Shaping a minibinder around an Arf-GAP arginine

One arginine stands out on this target. It sits on a strand, just ahead of three tyrosines in a row, and five residues of the starting binder gather around it. The target is an Arf-GAP with coiled-coil, ANK repeat and PH domain-containing protein from Percomorphaceae, possibly a single domain of it, and the binder is a helical minibinder of 88 residues. All structures and outcomes here are computed predictions, and none is confirmed by experiment.

Target: MSLDGTRLLFEGFLQKRKDSIKLRWATYWFRLQNTTLFFYTKKNGSASHLRSYYYIYTVQSVREVQRADSSRFMFEIIMKNGKKKMLAAETAELRQQWVEQLWQSMHLSGCRISDVSPRQ

Starting binder: QEENDFLNLSLKEIKELIKKFRREIKKAYKSNKKSNKKKAQSLLVQIKKYLRKQANEEAKFEIMNMLEDVDFEDEFMEEAQKEAEKNQ

The two are predicted to dock like this:
Amino acid sequence: MSLDGTRLLFEGFLQKRKDSIKLRWATYWFRLQNTTLFFYTKKNGSASHLRSYYYIYTVQSVREVQRADSSRFMFEIIMKNGKKKMLAAETAELRQQWVEQLWQSMHLSGCRISDVSPRQ
Amino acid sequence: QEENDFLNLSLKEIKELIKKFRREIKKAYKSNKKSNKKKAQSLLVQIKKYLRKQANEEAKFEIMNMLEDVDFEDEFMEEAQKEAEKNQ
Repeated sequence: MSLDGTRLLFEGFLQKRKDSIKLRWATYWFRLQNTTLFFYTKKNGSASHLRSYYYIYTVQSVREVQRADSSRFMFEIIMKNGKKKMLAAETAELRQQWVEQLWQSMHLSGCRISDVSPRQ
Repeated sequence: QEENDFLNLSLKEIKELIKKFRREIKKAYKSNKKSNKKKAQSLLVQIKKYLRKQANEEAKFEIMNMLEDVDFEDEFMEEAQKEAEKNQ
């Protein structure tokens, strides 16, 4: 076995805020595969269900968002072009997992010799 | 620039088509008229056909990002994809 080991697979439903004047939320099936984040209108969707995708190398940062007046467990993807994508997970634990997986994918996408895996 | 319906659209032309789609979808939601919805759907089908034929991945990514910023019902996307796949 060689560890091809750079492929990350994390998936699940997230709510995504649509960039609209009404602050509408839509649920998509998100799939983080290698260094691309896809989202679909249906679980395990085909090409006809693909709403869009982001190359992780275009992401600047990912952070949790704390809103005292919301029951949503929100986090934000900040794109290198300055646009912000607001997402929400069903639980705080899922939010943490998504943020961690996205950061790990960002490190893989940025591939630097000086990067050292942290101790467990 | 002159429009020519039987020629492949350039990237610039498809971007203008997306801007037109944004305007038409807003009209369709405000008016709730069947004709406005049909016009918006026709534009989205053309955009999906372009994406299907486009081999340049950077161009596809740019177009998909522009579409992601348009607020419309996701069912429009599914219907347009199916229509765009019909022997074209």

The arginine is Arg51, and the binder meets it with helix 4, helix 5 and the loop between them. Helix 4 also lies against the target's Tyr53, Tyr54 and Tyr55, and offers acidic side chains to its Lys16, Lys83 and Lys85. Every swap below is in the binder, and each mutant is built on the best design so far and compared with it.

What does Glu57Phe + Glu68Pro do in helix 4?

Prediction: A large loss, with no reliable placement of the binder. Glu57 only grazes the target, but Glu68 forms salt bridges with target Lys16 and Lys85 and a hydrogen bond with Tyr54. Proline removes that charge and tends to break helices, making it the likelier cause, though the swaps are not separated.

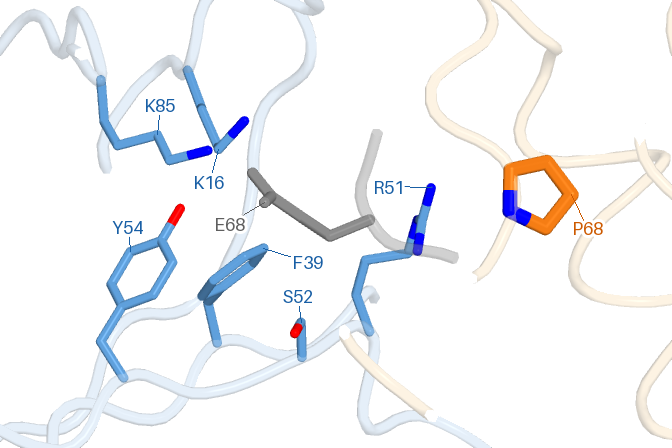
Glu68Pro laid onto the earlier pose, with the old side chain gray, the new one orange and target residues, including Lys16, Tyr54 and Lys85, blue. Here and below, any dashes link polar atoms that lie close in one sampled model; a bond that most other predictions lack is treated as absent in the text.

What about glutamine at both positions, Glu57Gln + Glu68Gln?

Prediction: Again a large loss, and again the binding arrangement is uncertain. Glutamine is about the size of glutamate and is comfortable in a helix, but it is neutral. That suggests charge matters, most plausibly at position 68 beside the two target lysines.

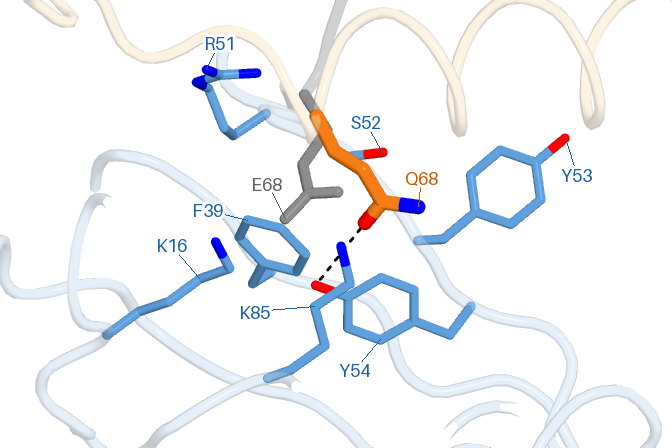
Glu68Gln with target Lys16, Phe39, Tyr54 and Lys85.

How does Glu68Asp fare on its own?

Prediction: A gain, and Asp68 is carried forward. Aspartate keeps both salt bridges and the hydrogen bond to target Tyr54, giving up only the packing against Phe39. An acid one carbon shorter may hold its charge between the lysines with less flexibility to pay for.

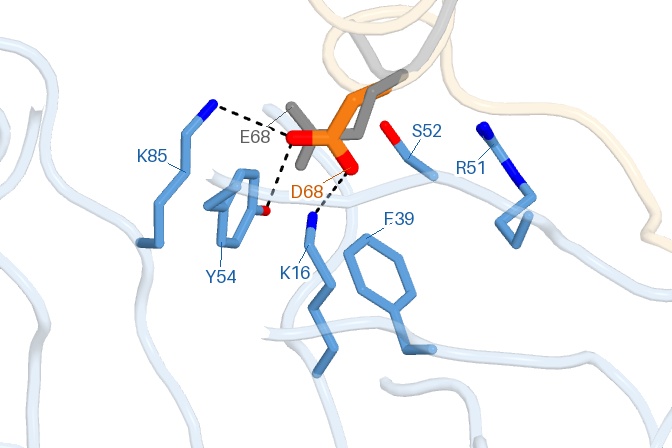
Glu68Asp with target Lys16, Ser52, Tyr54 and Lys85.

What follows from Leu67Lys + Met77Thr, in helices 4 and 5?

Prediction: The loss is large, leaving no trustworthy model of the complex. Before the swaps, the backbone of Leu67 hydrogen bonds to target Arg51 and Met77 rests against the same residue. Lysine may bring an unwelcome positive charge near the arginine, and threonine may be too short to cover it.

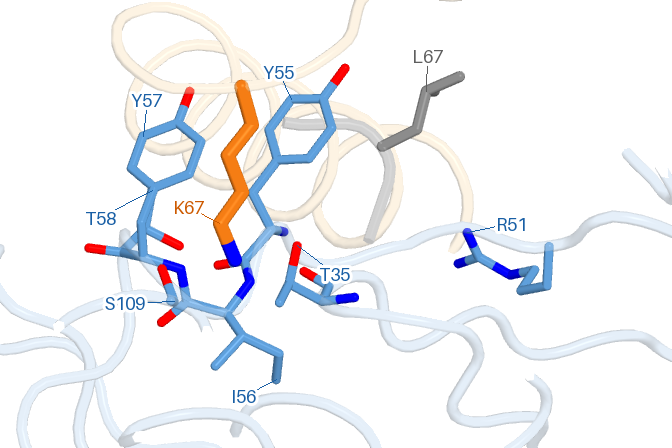
Leu67Lys laid onto the earlier pose, with target Arg51, Tyr55 and Thr58.

How does helix 4 take Met64Leu?

Prediction: This one swap brings a large loss. Like methionine, leucine touches target Ser52 and Tyr53 and keeps a backbone hydrogen bond to Ser52, so the local contacts do not explain it. Farther away, binder Phe61 leaves target Thr58, and binder Glu78 loses its hydrogen bond to target Thr41. The branched side chain may shift how the whole binder sits.

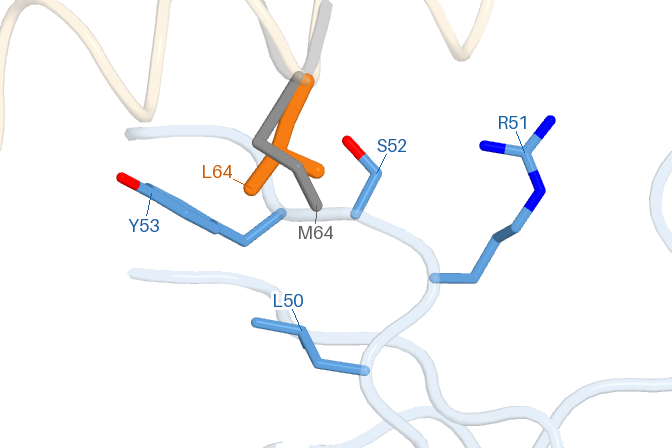
Met64Leu with target Leu50, Arg51, Ser52 and Tyr53.

What happens with Glu85Asp, near the end of helix 5?

Prediction: Essentially no change, so Glu85 stays. Glutamate only brushes target Ser48, and aspartate makes no lasting contact. The position appears to lie too far toward the edge for the length of its acid to matter.

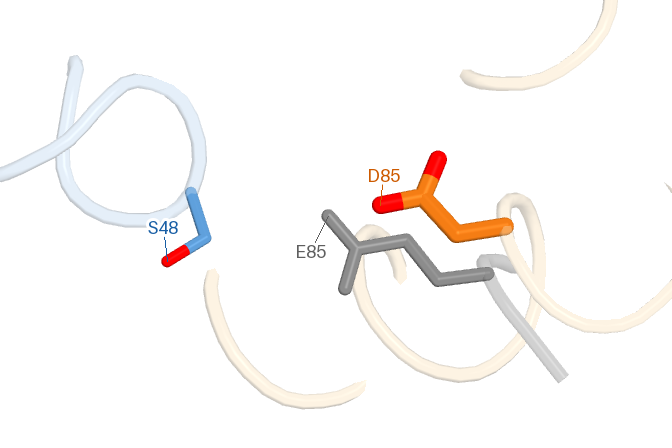
Glu85Asp with target Ser48.

And Phe72Met, in the loop?

Prediction: A large loss. The phenylalanine ring lies against target Arg51, whereas methionine hardly reaches it or Lys18. Binder Asp68 also loses its salt bridge to target Lys16, and binder Phe61 its backbone hydrogen bond to Tyr53. Aromatic rings pair well with arginine's flat, charged end, and this one may steady the surrounding interface.

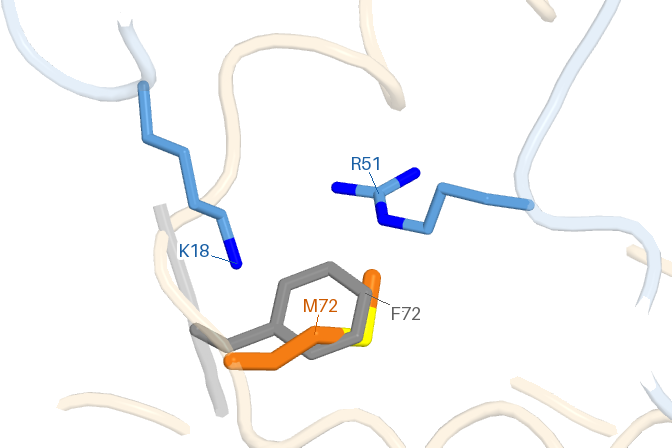
Phe72Met with target Lys18 and Arg51.

What comes of Phe61Tyr + Asp69Glu, both in helix 4?

Prediction: The pair gives a gain, and both swaps are kept. Tyr61 preserves the ring's packing against the three target tyrosines and Thr58. It hydrogen bonds to Thr58 and the backbone of Tyr55, in place of a backbone bond to Tyr53. Asp69 forms salt bridges with target Lys83 and Lys85, while Glu69 keeps the second and lies along Lys83. The added hydroxyl is an appealing explanation, but either swap could contribute.

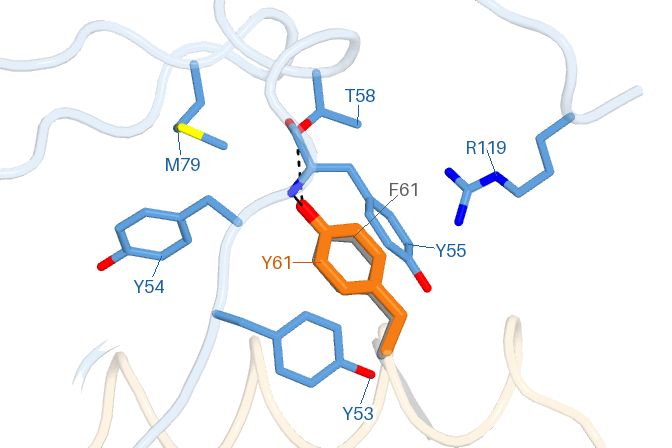
Phe61Tyr with target Tyr53, Tyr54, Tyr55 and Thr58.

Where does Leu51Trp + Gln81Asn lead, in helices 3 and 5?

Prediction: To a gain, making this the best design so far. The binder's Leu51 has no stable contact, but the larger tryptophan reaches target Tyr53. Asn81 touches target Ser48, as glutamine does, and adds hydrogen bonds to the backbone of Ser48 and Leu50. Binder Glu57 now hydrogen bonds to target Tyr55, while binder Glu78 and Lys82 settle against Thr41 and Ser48, respectively. Both ends of the interface grow, so neither swap takes sole credit.

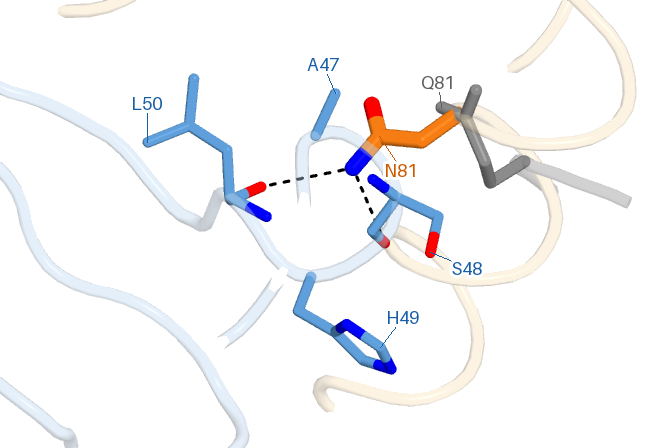
Gln81Asn with target Ala47, Ser48, His49 and Leu50.

How does Trp51Tyr + Phe72Leu compare?

Prediction: It is a large loss. The smaller tyrosine only skims target Tyr53, and leucine no longer covers Arg51, making a backbone hydrogen bond to Lys18 instead. Binder Asp71 trades its salt bridge with target Arg24 for contacts with Asp19 and Ser20, and binder Glu57 lets go of Tyr55. Along with Phe72Met, this fits a need for a ring at position 72, though Trp51Tyr may cost something too.

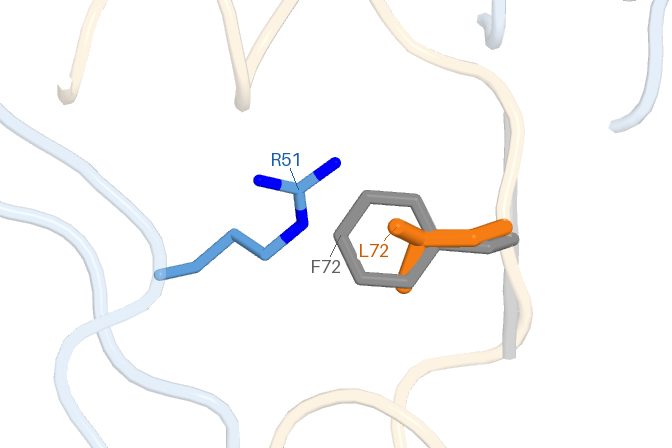
Phe72Leu with target Arg51.

What is the effect of Tyr61Pro + Asn81His?

Prediction: A large loss, with no convincing position for the binder. Proline takes away the ring and hydroxyl that engage the target tyrosines and Thr58, and it may kink helix 4. Histidine may also fit poorly where asparagine bonds to the target backbone.

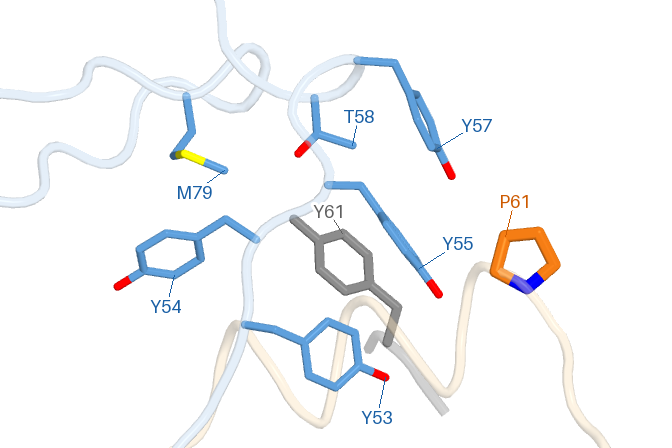
Tyr61Pro laid onto the earlier pose, with target Tyr53, Tyr54, Tyr55 and Thr58.

What about Glu57Pro + Met77His?

Prediction: This mutant also shows a large loss. Proline gives up the hydrogen bond to target Tyr55 and may strain helix 4. His77 still touches target Arg51 and adds packing and a hydrogen bond at Leu50, while the backbone of binder Phe72 bonds to Lys18. However, binder Leu67 loses its backbone bond to Arg51, and binder Lys82 leaves Ser48. New contacts need not make up for those that disappear.

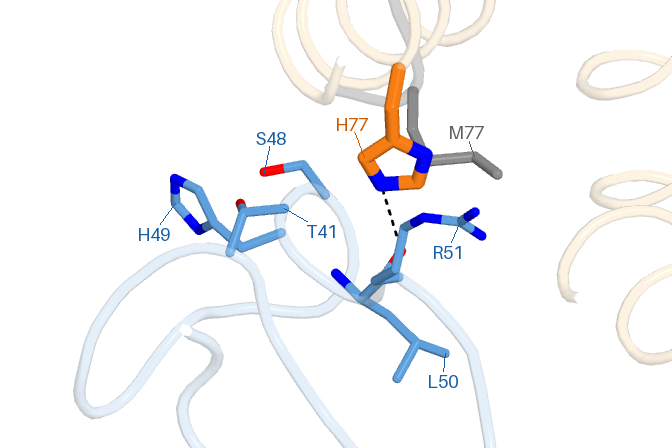
Met77His with target Thr41, Leu50 and Arg51.

How does Asn65Glu + Asp71Ala do, in helix 4 and the loop?

Prediction: A loss, though a more moderate one. Position 65 scarcely meets the target with either side chain. Asp71 lies against target Lys18 and forms a salt bridge with Arg24, but it is also near the like charge of Asp19. Alanine removes attraction and repulsion together. The attraction may matter more, although an effect of Glu65 cannot be excluded.

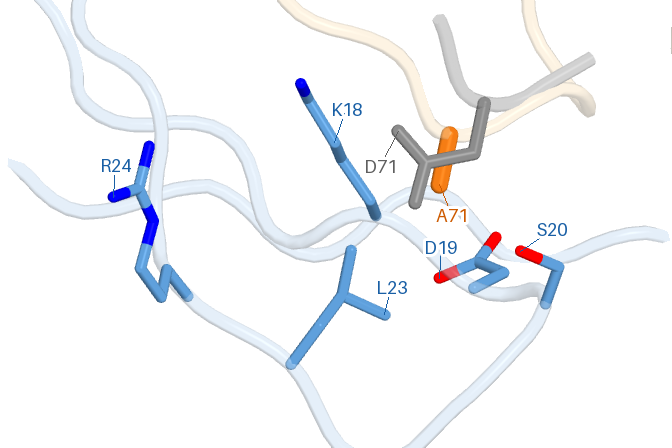
Asp71Ala with target Lys18, Asp19, Ser20 and Arg24.

What does Lys60Glu + Tyr61Phe bring to helix 4?

Prediction: A large loss. Lys60 only grazes target Tyr53, whereas Glu60 hydrogen bonds to it and presses against Tyr53 and Tyr55. Meanwhile, position 61 keeps only its packing with target Thr58, and binder Glu57 loses its bond to Tyr55. Phenylalanine reaches all three tyrosines in the starting design, so the missing hydroxyl may be only part of the story, with Glu60 perhaps drawing the helix out of place.

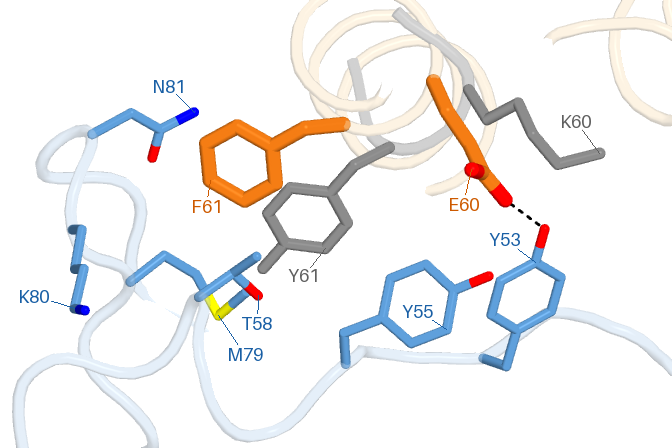
Lys60Glu + Tyr61Phe, with the old binder laid onto the new pose beside target Tyr53, Tyr55 and Thr58.

And Met64Arg + Asp71Ala?

Prediction: The result is a large loss. Arg64 stays against target Ser52 and Tyr53 and bonds to the backbone of Arg51, but the backbone bond to Ser52 goes. So do those from binder Leu67 and Val70 to Arg51. Ala71 again lacks the salt bridge to target Arg24. The other mutant carrying Asp71Ala loses less, which hints that a bulky positive residue at position 64 adds a cost of its own.

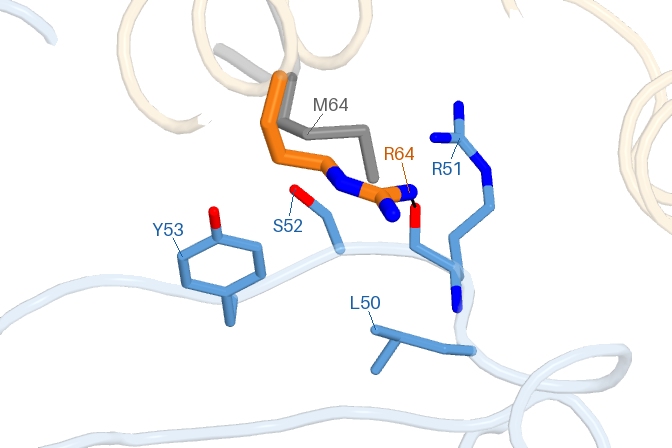
Met64Arg with target Leu50, Arg51, Ser52 and Tyr53.

What does Tyr29Leu do, over in helix 2?

Prediction: A large loss. Neither side chain has a lasting contact with the target, so the interface offers no explanation. Tyrosine may help hold the binder's own helices in position.

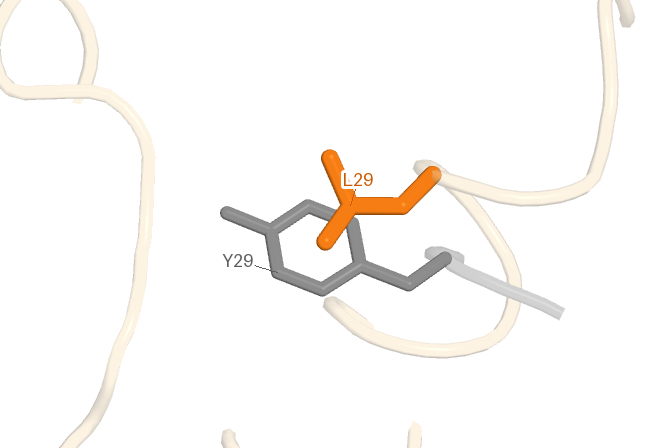
Tyr29Leu, with no target residue close enough to draw.

The best design overall carries Leu51Trp + Phe61Tyr + Glu68Asp + Asp69Glu + Gln81Asn. It is a large predicted gain over the start, and its interface is modelled with confidence.

Final binder: QEENDFLNLSLKEIKELIKKFRREIKKAYKSNKKSNKKKAQSLLVQIKKYWRKQANEEAKYEIMNMLDEVDFEDEFMEEANKEAEKNQ

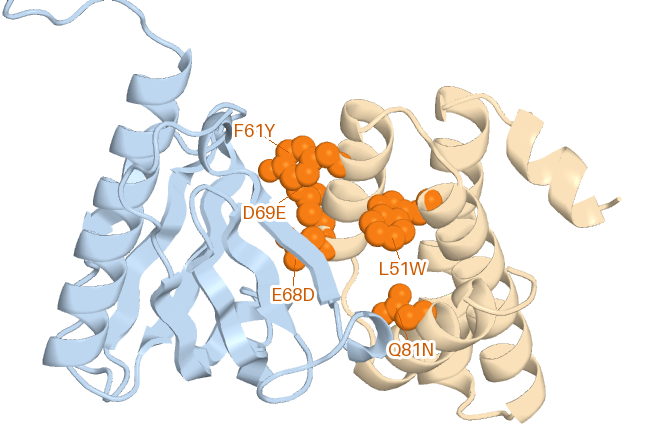
The whole final complex, with the target pale blue, the binder pale orange and the side chains that differ from the start as orange spheres.

The predictions favor a binder that wraps target Arg51, with an aromatic ring at position 72, methionine at 77, a salt bridge from Asp74 and backbone hydrogen bonds from 67 and 70. Along the target's tyrosine strand, they favor methionine at 64, tyrosine at 61 and tryptophan at 51, with Glu57 bonding to Tyr55. Acids suit the target's positive patches: aspartate at 68 for Lys16 and Lys85, an acid at 69 for Lys83 and Lys85, and probably aspartate at 71 for Arg24. Asparagine at 81 suits the target backbone at Ser48 and Leu50. Of these choices, Met64, Asp68 and Phe72 are backed by single swaps, while the rest depend on paired swaps or modelled contacts.

The predictions argue against proline in helix 4, neutralizing the acids that face the target, adding positive charge near Arg51, and treating hydrophobic side chains as interchangeable at 64 or 72. They also favor keeping the binder's Tyr29, even though it lies outside the interface.